A phenylalanine lying open to solvent on a helix is the landmark of this site. It belongs to a DUF3924 family protein from Bacillaceae, and the glycine and isoleucine that follow it lead into a short loop. A second helix runs alongside, with leucine and alanine among glutamine, lysine and glutamate. A binder here must cover a greasy patch and also satisfy its charged rim.

Target sequence: MQTIKTITIRLNEQEVNYVQLLQNKYKQKFGINISQSALFRLLLQKEAEKLQLEEEEIKTRDANLMQRLRNIQQEKQNK

The binder was a nanobody, which grips with three loops, CDR1, CDR2 and CDR3. Residues are numbered sequentially along each chain as shown.

Starting nanobody: QVQLVESGGGLVQPRGSLRLSCAASGFTSSIIVMSWYRQAPGKEREMVSTISSVDGSTNYSDSVKGRFTISRDNAKNTVYLHMNSLKPEDTAVYYCNAKLFYRSPWGQGTQVTVSS

The two are predicted to dock like this:
Amino acid sequence: MQTIKTITIRLNEQEVNYVQLLQNKYKQKFGINISQSALFRLLLQKEAEKLQLEEEEIKTRDANLMQRLRNIQQEKQNK
Amino acid sequence: QVQLVESGGGLVQPRGSLRLSCAASGFTSSIIVMSWYRQAPGKEREMVSTISSVDGSTNYSDSVKGRFTISRDNAKNTVYLHMNSLKPEDTAVYYCNAKLFYRSPWGQGTQVTVSS
Repeated sequence: MQTIKTITIRLNEQEVNYVQLLQNKYKQKFGINISQSALFRLLLQKEAEKLQLEEEEIKTRDANLMQRLRNIQQEKQNK
Repeated sequence: QVQLVESGGGLVQPRGSLRLSCAASGFTSSIIVMSWYRQAPGKEREMVSTISSVDGSTNYSDSVKGRFTISRDNAKNTVYLHMNSLKPEDTAVYYCNAKLFYRSPWGQGTQVTVSS
């Protein structure tokens, strides 16, 4: 890791409760202990994976469209 | 797509040693836990060891504690299983698993055979 940055945030009581809830959820899901800084990193990783999945879905849809267009062109030539 | 490729299996004598490798490739920004599982013929797949990318913590099944060591090379997205003091009971196909938030891919497996 080439760059290290520190982010400081202030949380209200409800937000602290959400942190604890998510720590427990992800401890159960992954079988690991989750610090507050680790939770922040996990949430970033969650959104990064979501973006990758959305990109892959777009690529699959585009590939299917291109195949349909090729099939239509082939049917016109044969008919 | 995250892909996992295991290697390093083979035939070994009892009390021998092997090192298994699991190389991860593809979109890997979010591999959270990497694990080794094993499955002997006629048995269910069982956890052998896990390693967290979050804090580096490790876990081992009771049957391998003190004999196996899991380690990770973050630069290569590769996990190793160092197996020492091997027993015939360790004979199995060893599988690598990676846990992400939305996916949990498996490798193809590598055979470890400990002759009696």

The landmark is the target's Phe30, followed by Gly31 and Ile32. At the start, the binder's CDR3 residue Phe101 lay against Phe30, Tyr26, Leu42 and Lys46, while CDR1 and CDR2 covered Ile32 and its surroundings. All the structures and binding effects described here were calculated; none was measured in a laboratory. Each design was compared with the parent sequence, meaning the best one so far.

## Design 1: Phe27Asn and Ser29Phe

Both mutations were in CDR1. Phe27 lay against the target's Ala48, Glu49 and Gln52, while Ser29 only grazed Gln45. The pair moved the aromatic ring from position 27 to position 29.

When Phe27Asn and Ser29Phe were introduced together, the complex with the target was predicted to be tighter. Both were carried forward. Phe29 now packed against Leu44, Gln45 and Ala48, and its backbone hydrogen-bonded to Gln45. Asn27 kept only light contact. The ring probably found a better greasy surface at position 29, though the two changes were not separated.

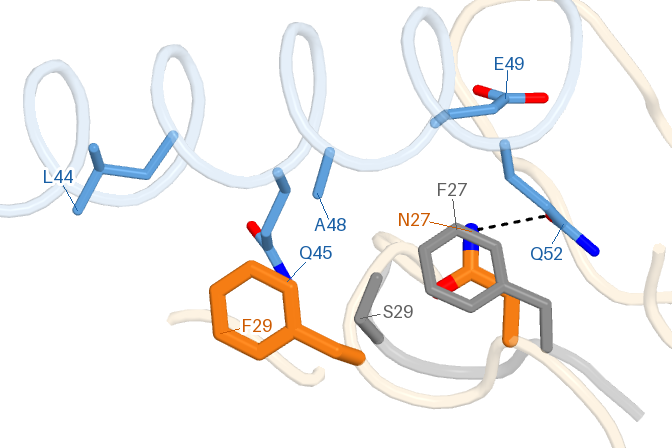
Close-up of Phe27Asn and Ser29Phe, with the old side chains in gray, the new ones in orange and the target's Leu44, Gln45, Ala48, Glu49 and Gln52 in blue. Only one of the repeated predictions is pictured each time, with dashes for its possible hydrogen bonds; the text follows the consensus of the predictions, so the two can differ.

## Design 2: Asn27His and Phe29Gln

The same two CDR1 positions changed again. Asn27 made slight contact with Ala48, Glu49 and Gln52; Phe29 had the packing and backbone hydrogen bond just described.

Together, Asn27His and Phe29Gln were predicted to weaken binding, so the parent sequence stayed. His27 gained a hydrogen bond to Gln52, and Gln29 kept the backbone bond to Gln45 but lost the packing. Ser30 also lost its hydrogen bonds to the backbones of Gln45 and Glu49. A likely reason is that polar glutamine could not replace the phenylalanine's greasy contact.

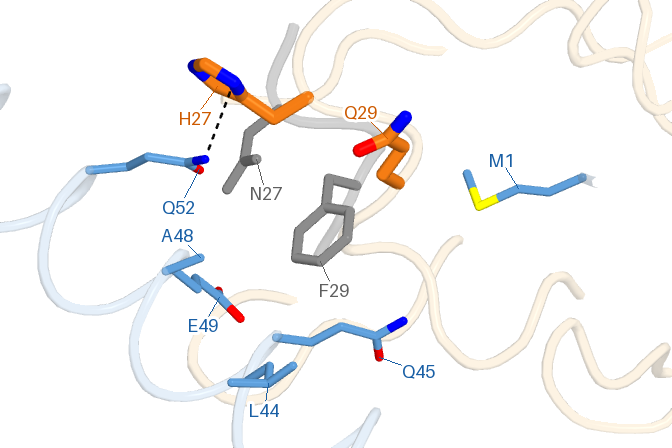
Close-up of Asn27His and Phe29Gln, with the target's Met1, Leu44, Gln45, Ala48, Glu49 and Gln52.

## Design 3: Asn27Phe and Val54Phe

This design returned phenylalanine to position 27 and put another in CDR2, at position 54. There, Val54 touched the target's Ile32 and Ala38.

Predicted affinity for the target after Asn27Phe and Val54Phe: essentially unchanged. Neither mutation was kept. Phe54 reached Leu42 as well as Ile32 and Ala38, but Phe27 made only light contact with Gln52. Phe29 shifted too, losing Leu44 and its backbone bond to Gln45 while gaining contact with Glu49 and Gln52. Gains and losses may have offset each other, but the contacts cannot show which mutation did what.

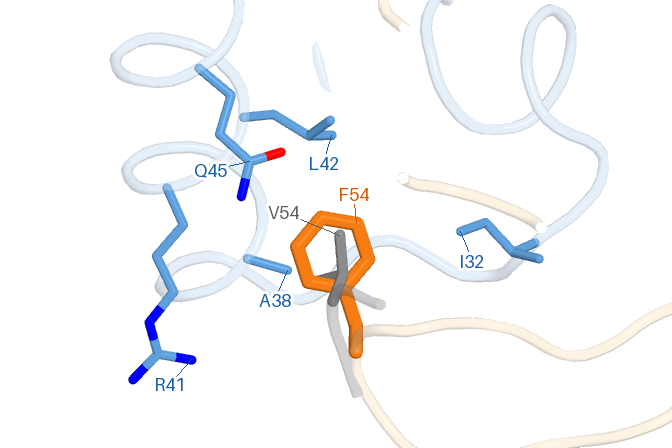
Close-up of Val54Phe, with the target's Ile32, Ala38, Arg41, Leu42 and Gln45.

## Design 4: Ile32Leu and Ser52Ile

Ile32 of the binder, in CDR1, packed against the target's Phe30, Leu42 and Gln45. Ser52, in CDR2, sat against the target's own Ile32. One mutation rearranged a greasy side chain; the other replaced a small polar one with a larger greasy one.

In silico, Ile32Leu with Ser52Ile should greatly lower affinity for the target. The parent sequence was retained. The model gave no dependable placement for the pair, so there were no new contacts to explain the loss, and the two mutations could not be told apart.

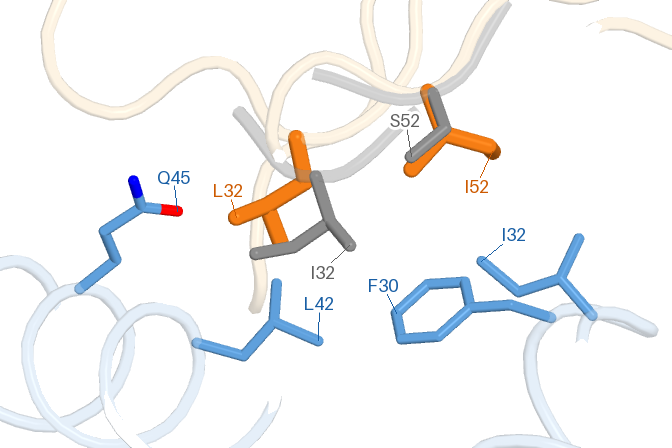
Close-up of Ile32Leu and Ser52Ile, with the target's Phe30, Ile32, Leu42 and Gln45.

## Design 5: Val54Tyr

Position 54 was now changed alone. Val54 still rested on the target's Ile32 and Ala38, a small greasy contact beside the more polar Arg41 and Gln45.

When Val54Tyr was introduced, the modelled complex with the target was tighter, and the mutation was carried forward. Tyr54 packed against Ile32, Ile34, Ala38, Arg41, Leu42 and Gln45, and hydrogen-bonded to Gln45. Ser30 lost its hydrogen bonds, yet the prediction still improved. Tyrosine probably suits this mixed surface because it offers both a broad ring and a polar hydroxyl.

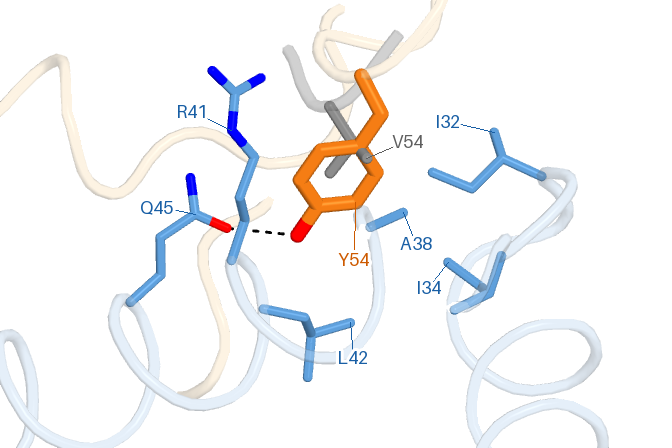
Close-up of Val54Tyr, with the target's Ile32, Ile34, Ala38, Arg41, Leu42 and Gln45.

## Design 6: Lys99Ile and Arg103Phe

Both mutations removed a positive charge from CDR3. Lys99 packed on Phe30. Arg103 formed a salt bridge with Glu56, touched Leu53, and hydrogen-bonded to Glu49 through its backbone.

Lys99Ile and Arg103Phe together were predicted to weaken binding severely, and neither was kept. No trustworthy pose emerged for the new side chains. Losing the charge opposite Glu56 may have contributed, but the design does not show how much each mutation mattered.

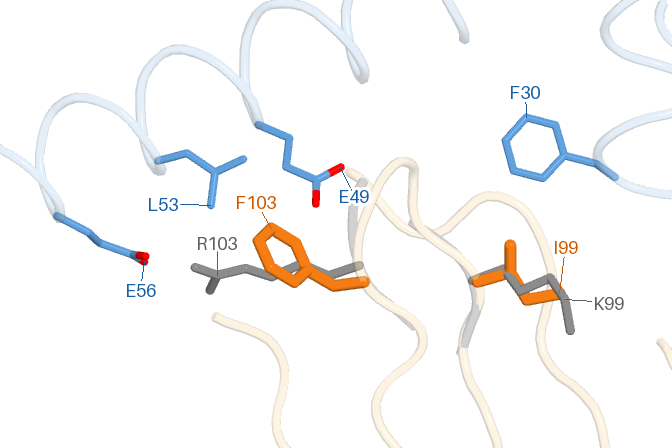
Close-up of Lys99Ile and Arg103Phe, laid onto the earlier design's pose, with the target's Phe30, Glu49, Leu53 and Glu56.

## Design 7: Ser52Ile

Ser52Ile, seen earlier beside another mutation, was now tested alone. Ser52 packed on the target's Ile32, close to where Tyr54 also lay.

Predicted affinity for the target after Ser52Ile: reduced. Serine stayed. Ile52 still touched Ile32, and Ser30 regained hydrogen bonds to the backbones of Gln45 and Glu49. However, Val33 and Tyr54 both lost contact with Ile32, and Tyr54 also lost Ile34. The bulkier side chain probably crowded its neighbors off the patch.

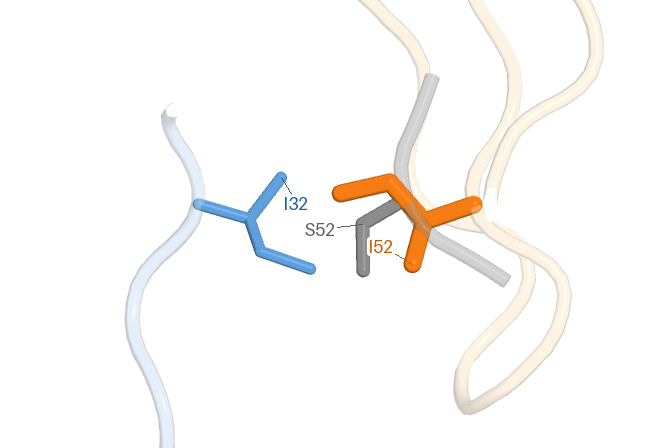
Close-up of Ser52Ile, with the target's Ile32.

## Design 8: Tyr54Val and Asn59Asp

Tyr54Val restored the original residue at position 54, giving up the large ring and its hydrogen bond to Gln45. Asn59Asp, also in CDR2, added a negative charge where asparagine had only brushed Gly31.

In silico, Tyr54Val with Asn59Asp should lower affinity for the target. The parent sequence remained in place. Val54 kept Ile32, Ala38 and Leu42 but lost Ile34, Arg41 and Gln45, while Asp59 held no steady contact. New hydrogen bonds from Ser30 and from the backbone of Gln1 did not make up the difference. The smaller side chain at 54 likely explains some of the loss, since the reverse mutation alone had helped; the effect of Asp59 is unknown.

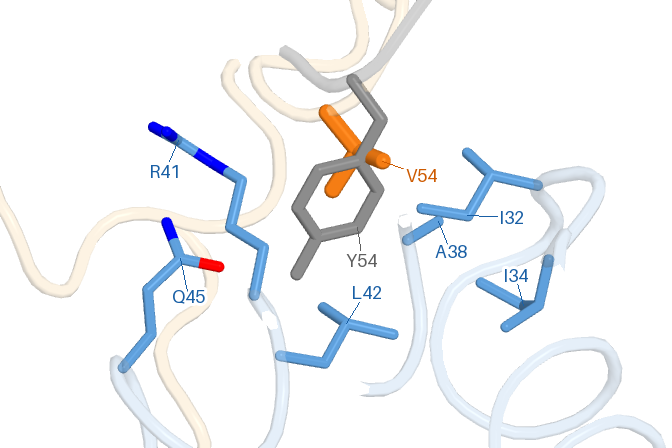
Close-up of Tyr54Val, with the target's Ile32, Ile34, Ala38, Arg41, Leu42 and Gln45.

## Design 9: Ser30Ala and Val33Trp

In CDR1, Ser30 made slight contact with Gln45, Ala48 and Glu49, and Val33 packed on Ile32. The mutations removed a hydroxyl at one position and put a very large aromatic side chain at the other.

When Ser30Ala and Val33Trp were introduced, the complex with the target was predicted to be much weaker. Neither was adopted. The new side chains had no reliable position in the model. Tryptophan may simply have been too large for valine's place, but the alanine was never tested apart from it.

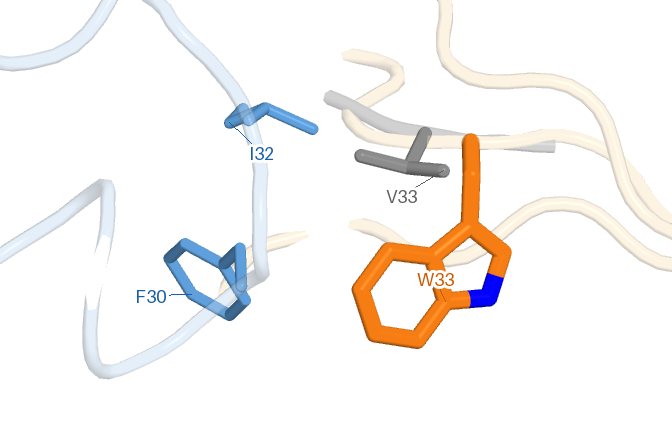
Close-up of Val33Trp, with the target's Phe30 and Ile32.

## Design 10: Lys99Arg and Leu100Thr

Lys99 packed on Phe30, and its CDR3 neighbor Leu100 lay against Glu49. Lys99Arg kept the positive charge on a different side chain, while Leu100Thr exchanged a greasy residue for a smaller polar one.

Lys99Arg and Leu100Thr together were predicted to improve binding, and both were carried forward. Arg99 stayed on Phe30 and hydrogen-bonded to the backbone of Lys29, despite the like charge of that lysine nearby. Thr100 hydrogen-bonded to Glu49. Arg103 lost its salt bridge and other listed contacts, so the gain came in spite of that. The new polar bonds are a plausible reason, with credit shared between the mutations.

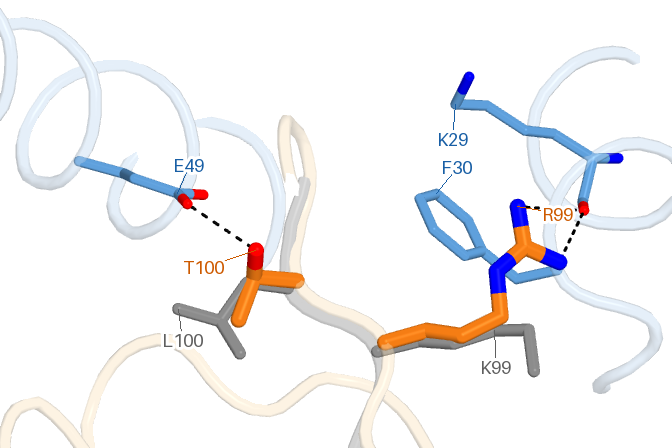
Close-up of Lys99Arg and Leu100Thr, with the target's Lys29, Phe30 and Glu49.

## Design 11: Tyr54His and Tyr102Phe

Tyr54 held its broad contact around Ile32 and Gln45. Tyr102, in CDR3, packed on Lys46, Glu49, Lys50 and Leu53, with a backbone hydrogen bond to Glu49. One mutation gave a smaller, more polar ring; the other only removed a hydroxyl.

Predicted affinity for the target after Tyr54His and Tyr102Phe: reduced. The parent sequence was kept. His54 still bonded to Gln45 but packed only on Ala38 and Leu42. Phe102 retained every listed contact. The shrunken contact at 54 is the likelier cause, though the lost hydroxyl at 102 cannot be excluded.

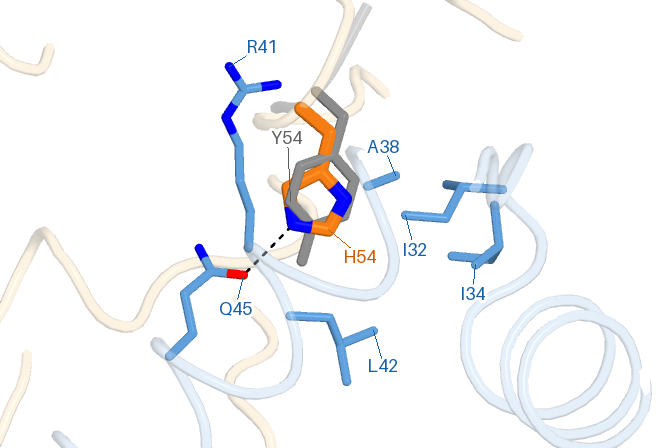
Close-up of Tyr54His, with the target's Ile32, Ile34, Ala38, Arg41, Leu42 and Gln45.

## Design 12: Val33Ile

Val33 packed on the target's Ile32. This single mutation enlarged the side chain slightly and left it just as greasy.

In silico, Val33Ile should lower affinity for the target, so valine stayed. Ile33 gained contact with Phe30 and kept Ile32. Elsewhere in CDR1, Phe29 lost its packing on Gln45, Ile31 lost its backbone hydrogen bond to Gln45, and Ile32 lost Leu42. The added bulk seems to have disturbed the rest of the loop.

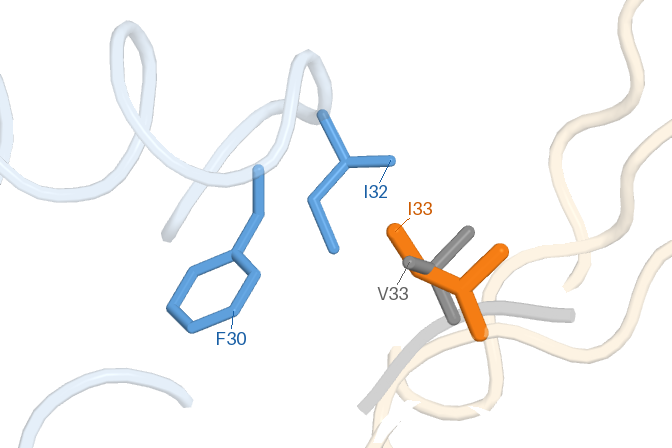
Close-up of Val33Ile, with the target's Phe30 and Ile32.

## Design 13: Arg99Thr and Phe101Tyr

Arg99 packed on Phe30 and bonded to the backbone of Lys29. Phe101 covered Tyr26, Phe30, Leu42 and Lys46, and its backbone bonded to Glu49. The mutations shortened the first side chain and added a hydroxyl to the second.

When Arg99Thr and Phe101Tyr were introduced, the modelled complex with the target was much weaker. Both were dropped. Thr99 kept only Phe30. Tyr101 gained a hydrogen bond to Lys46 but lost Phe30, Leu42 and the backbone bond to Glu49. Lost greasy contact probably outweighed the new polar one, although both positions changed at once.

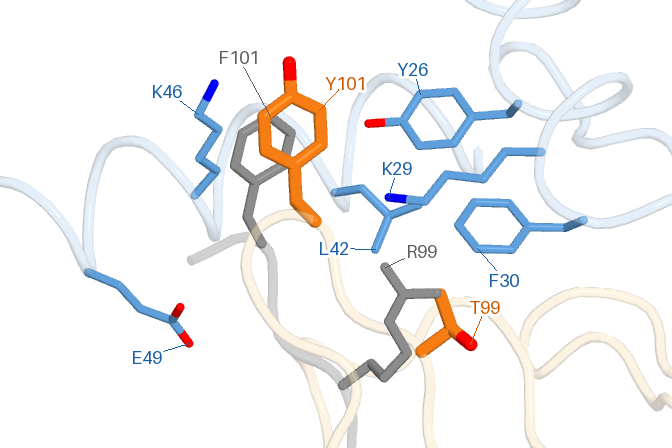
Close-up of Arg99Thr and Phe101Tyr, with the target's Tyr26, Lys29, Phe30, Leu42, Lys46 and Glu49.

## Design 14: Phe29Tyr and Ser30Gly

Phe29 packed on Gln45 and made a backbone hydrogen bond to it. Ser30 lightly touched Gln45 and Glu49. The first mutation added a hydroxyl to the ring; the second removed a side chain altogether.

Phe29Tyr and Ser30Gly together were predicted to weaken binding, and the parent sequence stood. Tyr29 kept its backbone bond but lost its packing, Gly30 lost Glu49, and Ile31 lost its backbone bond to Gln45. The more polar ring may have suited the spot less well, but glycine's share is unresolved.

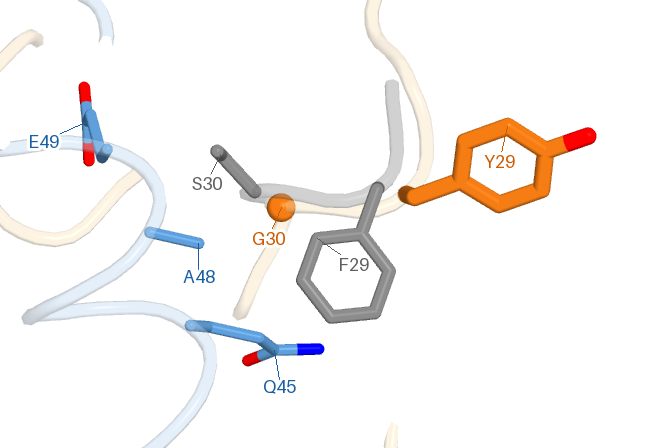
Close-up of Phe29Tyr and Ser30Gly, with the target's Gln45, Ala48 and Glu49.

## Design 15: Ser52Val

Ser52 was again changed alone, this time to a greasy residue smaller than isoleucine. It still lay against the target's Ile32.

Predicted affinity for the target after Ser52Val: greatly reduced. Serine remained. Val52 kept the contact with Ile32, but Tyr54 lost Ile34, Arg41 and Leu42, gaining only a hydrogen bond to the backbone of Asn33. As with isoleucine, the likely trouble was the displaced tyrosine.

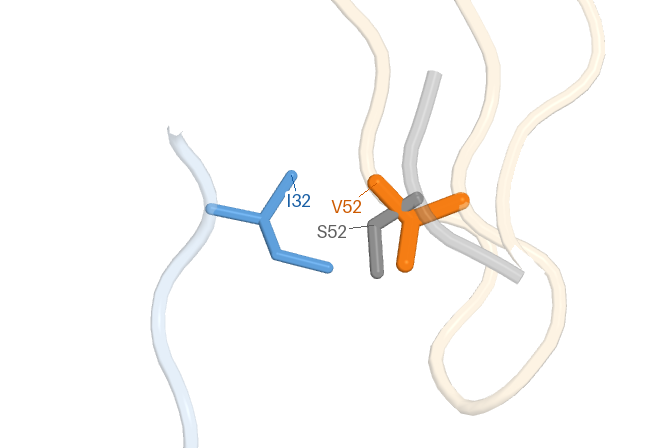
Close-up of Ser52Val, with the target's Ile32.

## Design 16: Arg99Tyr

Arg99 was replaced alone. Tyrosine offered an aromatic ring for Phe30 but gave up the positive charge and the arginine's hydrogen bond to the backbone of Lys29.

In silico, Arg99Tyr should greatly lower affinity for the target. Arginine was retained. The model did not settle on a credible pose, so the contacts cannot explain the loss.

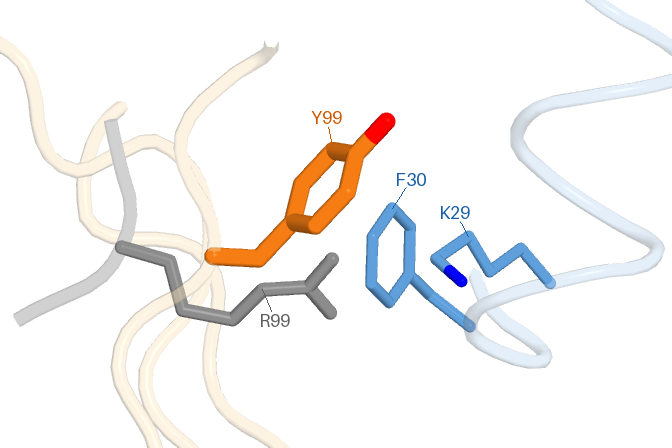
Close-up of Arg99Tyr, with the target's Lys29 and Phe30.

## Design 17: Ser52Tyr and Phe101Trp

Ser52 lay on Ile32, and Phe101 filled the area around Phe30. Both mutations brought in larger aromatic side chains.

When Ser52Tyr and Phe101Trp were introduced, the complex with the target was predicted to be much weaker, and neither was kept. No dependable contacts could be read. Excess size is a reasonable suspicion at both positions, but the design does not separate them.

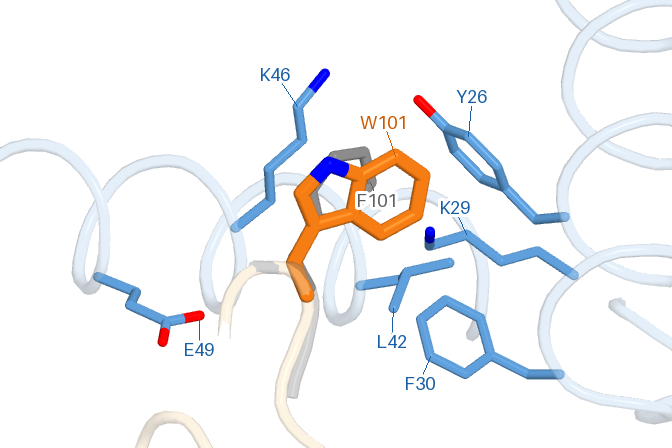
Close-up of Phe101Trp, with the target's Tyr26, Lys29, Phe30, Leu42, Lys46 and Glu49.

## Design 18: Tyr102His and Arg103His

Tyr102 packed on Lys46, Glu49, Lys50 and Leu53 and bonded to Glu49 through its backbone. Arg103 now touched Glu49 and Leu53 only lightly. Histidine replaced both.

Tyr102His and Arg103His together were predicted to weaken binding severely, leaving the parent sequence unchanged. Again the new side chains could not be placed with confidence. The smaller ring at 102 may have covered less of the target, but that remains a guess.

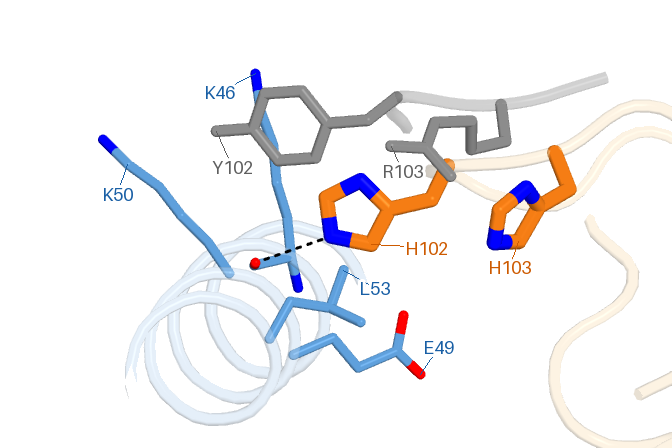
Close-up of Tyr102His and Arg103His, with the target's Lys46, Glu49, Lys50 and Leu53.

## The overall best

The best sequence was the one reached in Design 10. It carried Phe27Asn, Ser29Phe, Val54Tyr, Lys99Arg and Leu100Thr, and its predicted binding was far better than the starting nanobody's. Its modelled interface deserves moderate confidence.

Final sequence: QVQLVESGGGLVQPRGSLRLSCAASGNTFSIIVMSWYRQAPGKEREMVSTISSYDGSTNYSDSVKGRFTISRDNAKNTVYLHMNSLKPEDTAVYYCNARTFYRSPWGQGTQVTVSS

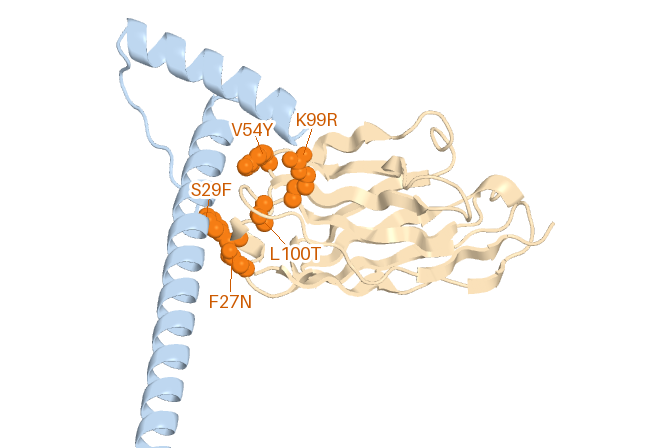
The whole final complex, with the target in pale blue, the binder in pale orange and the side chains that differ from the start as orange spheres.

## What this target wants from a binder

The predictions favor an aromatic core around Phe30 and Ile32. Position 54 has the clearest evidence: tyrosine alone improved on valine, and designs that replaced it with valine or histidine fared worse. Position 101 seems to want phenylalanine, although tyrosine and tryptophan were each tried beside another mutation. Phenylalanine also looks best at 29, with the same reservation. Tyr102 makes broad contact and is prudent to keep, but its own contribution was never isolated.

Small side chains matter beside that core. Serine at 52 was better than valine or isoleucine, each tested alone, and valine at 33 was better than isoleucine. Extra bulk at either place is best avoided.

Around the rim, the predictions favor arginine at 99, where tyrosine alone was much worse, and threonine at 100, which was tried only together with that arginine. Asparagine at 27 is acceptable but not proven necessary. The roles of Ser30 and Arg103 remain open, because each changed only in company. The broader lesson is to fill the greasy patch with well-placed rings, keep their neighbors small, and match the polar rim with hydrogen bonds.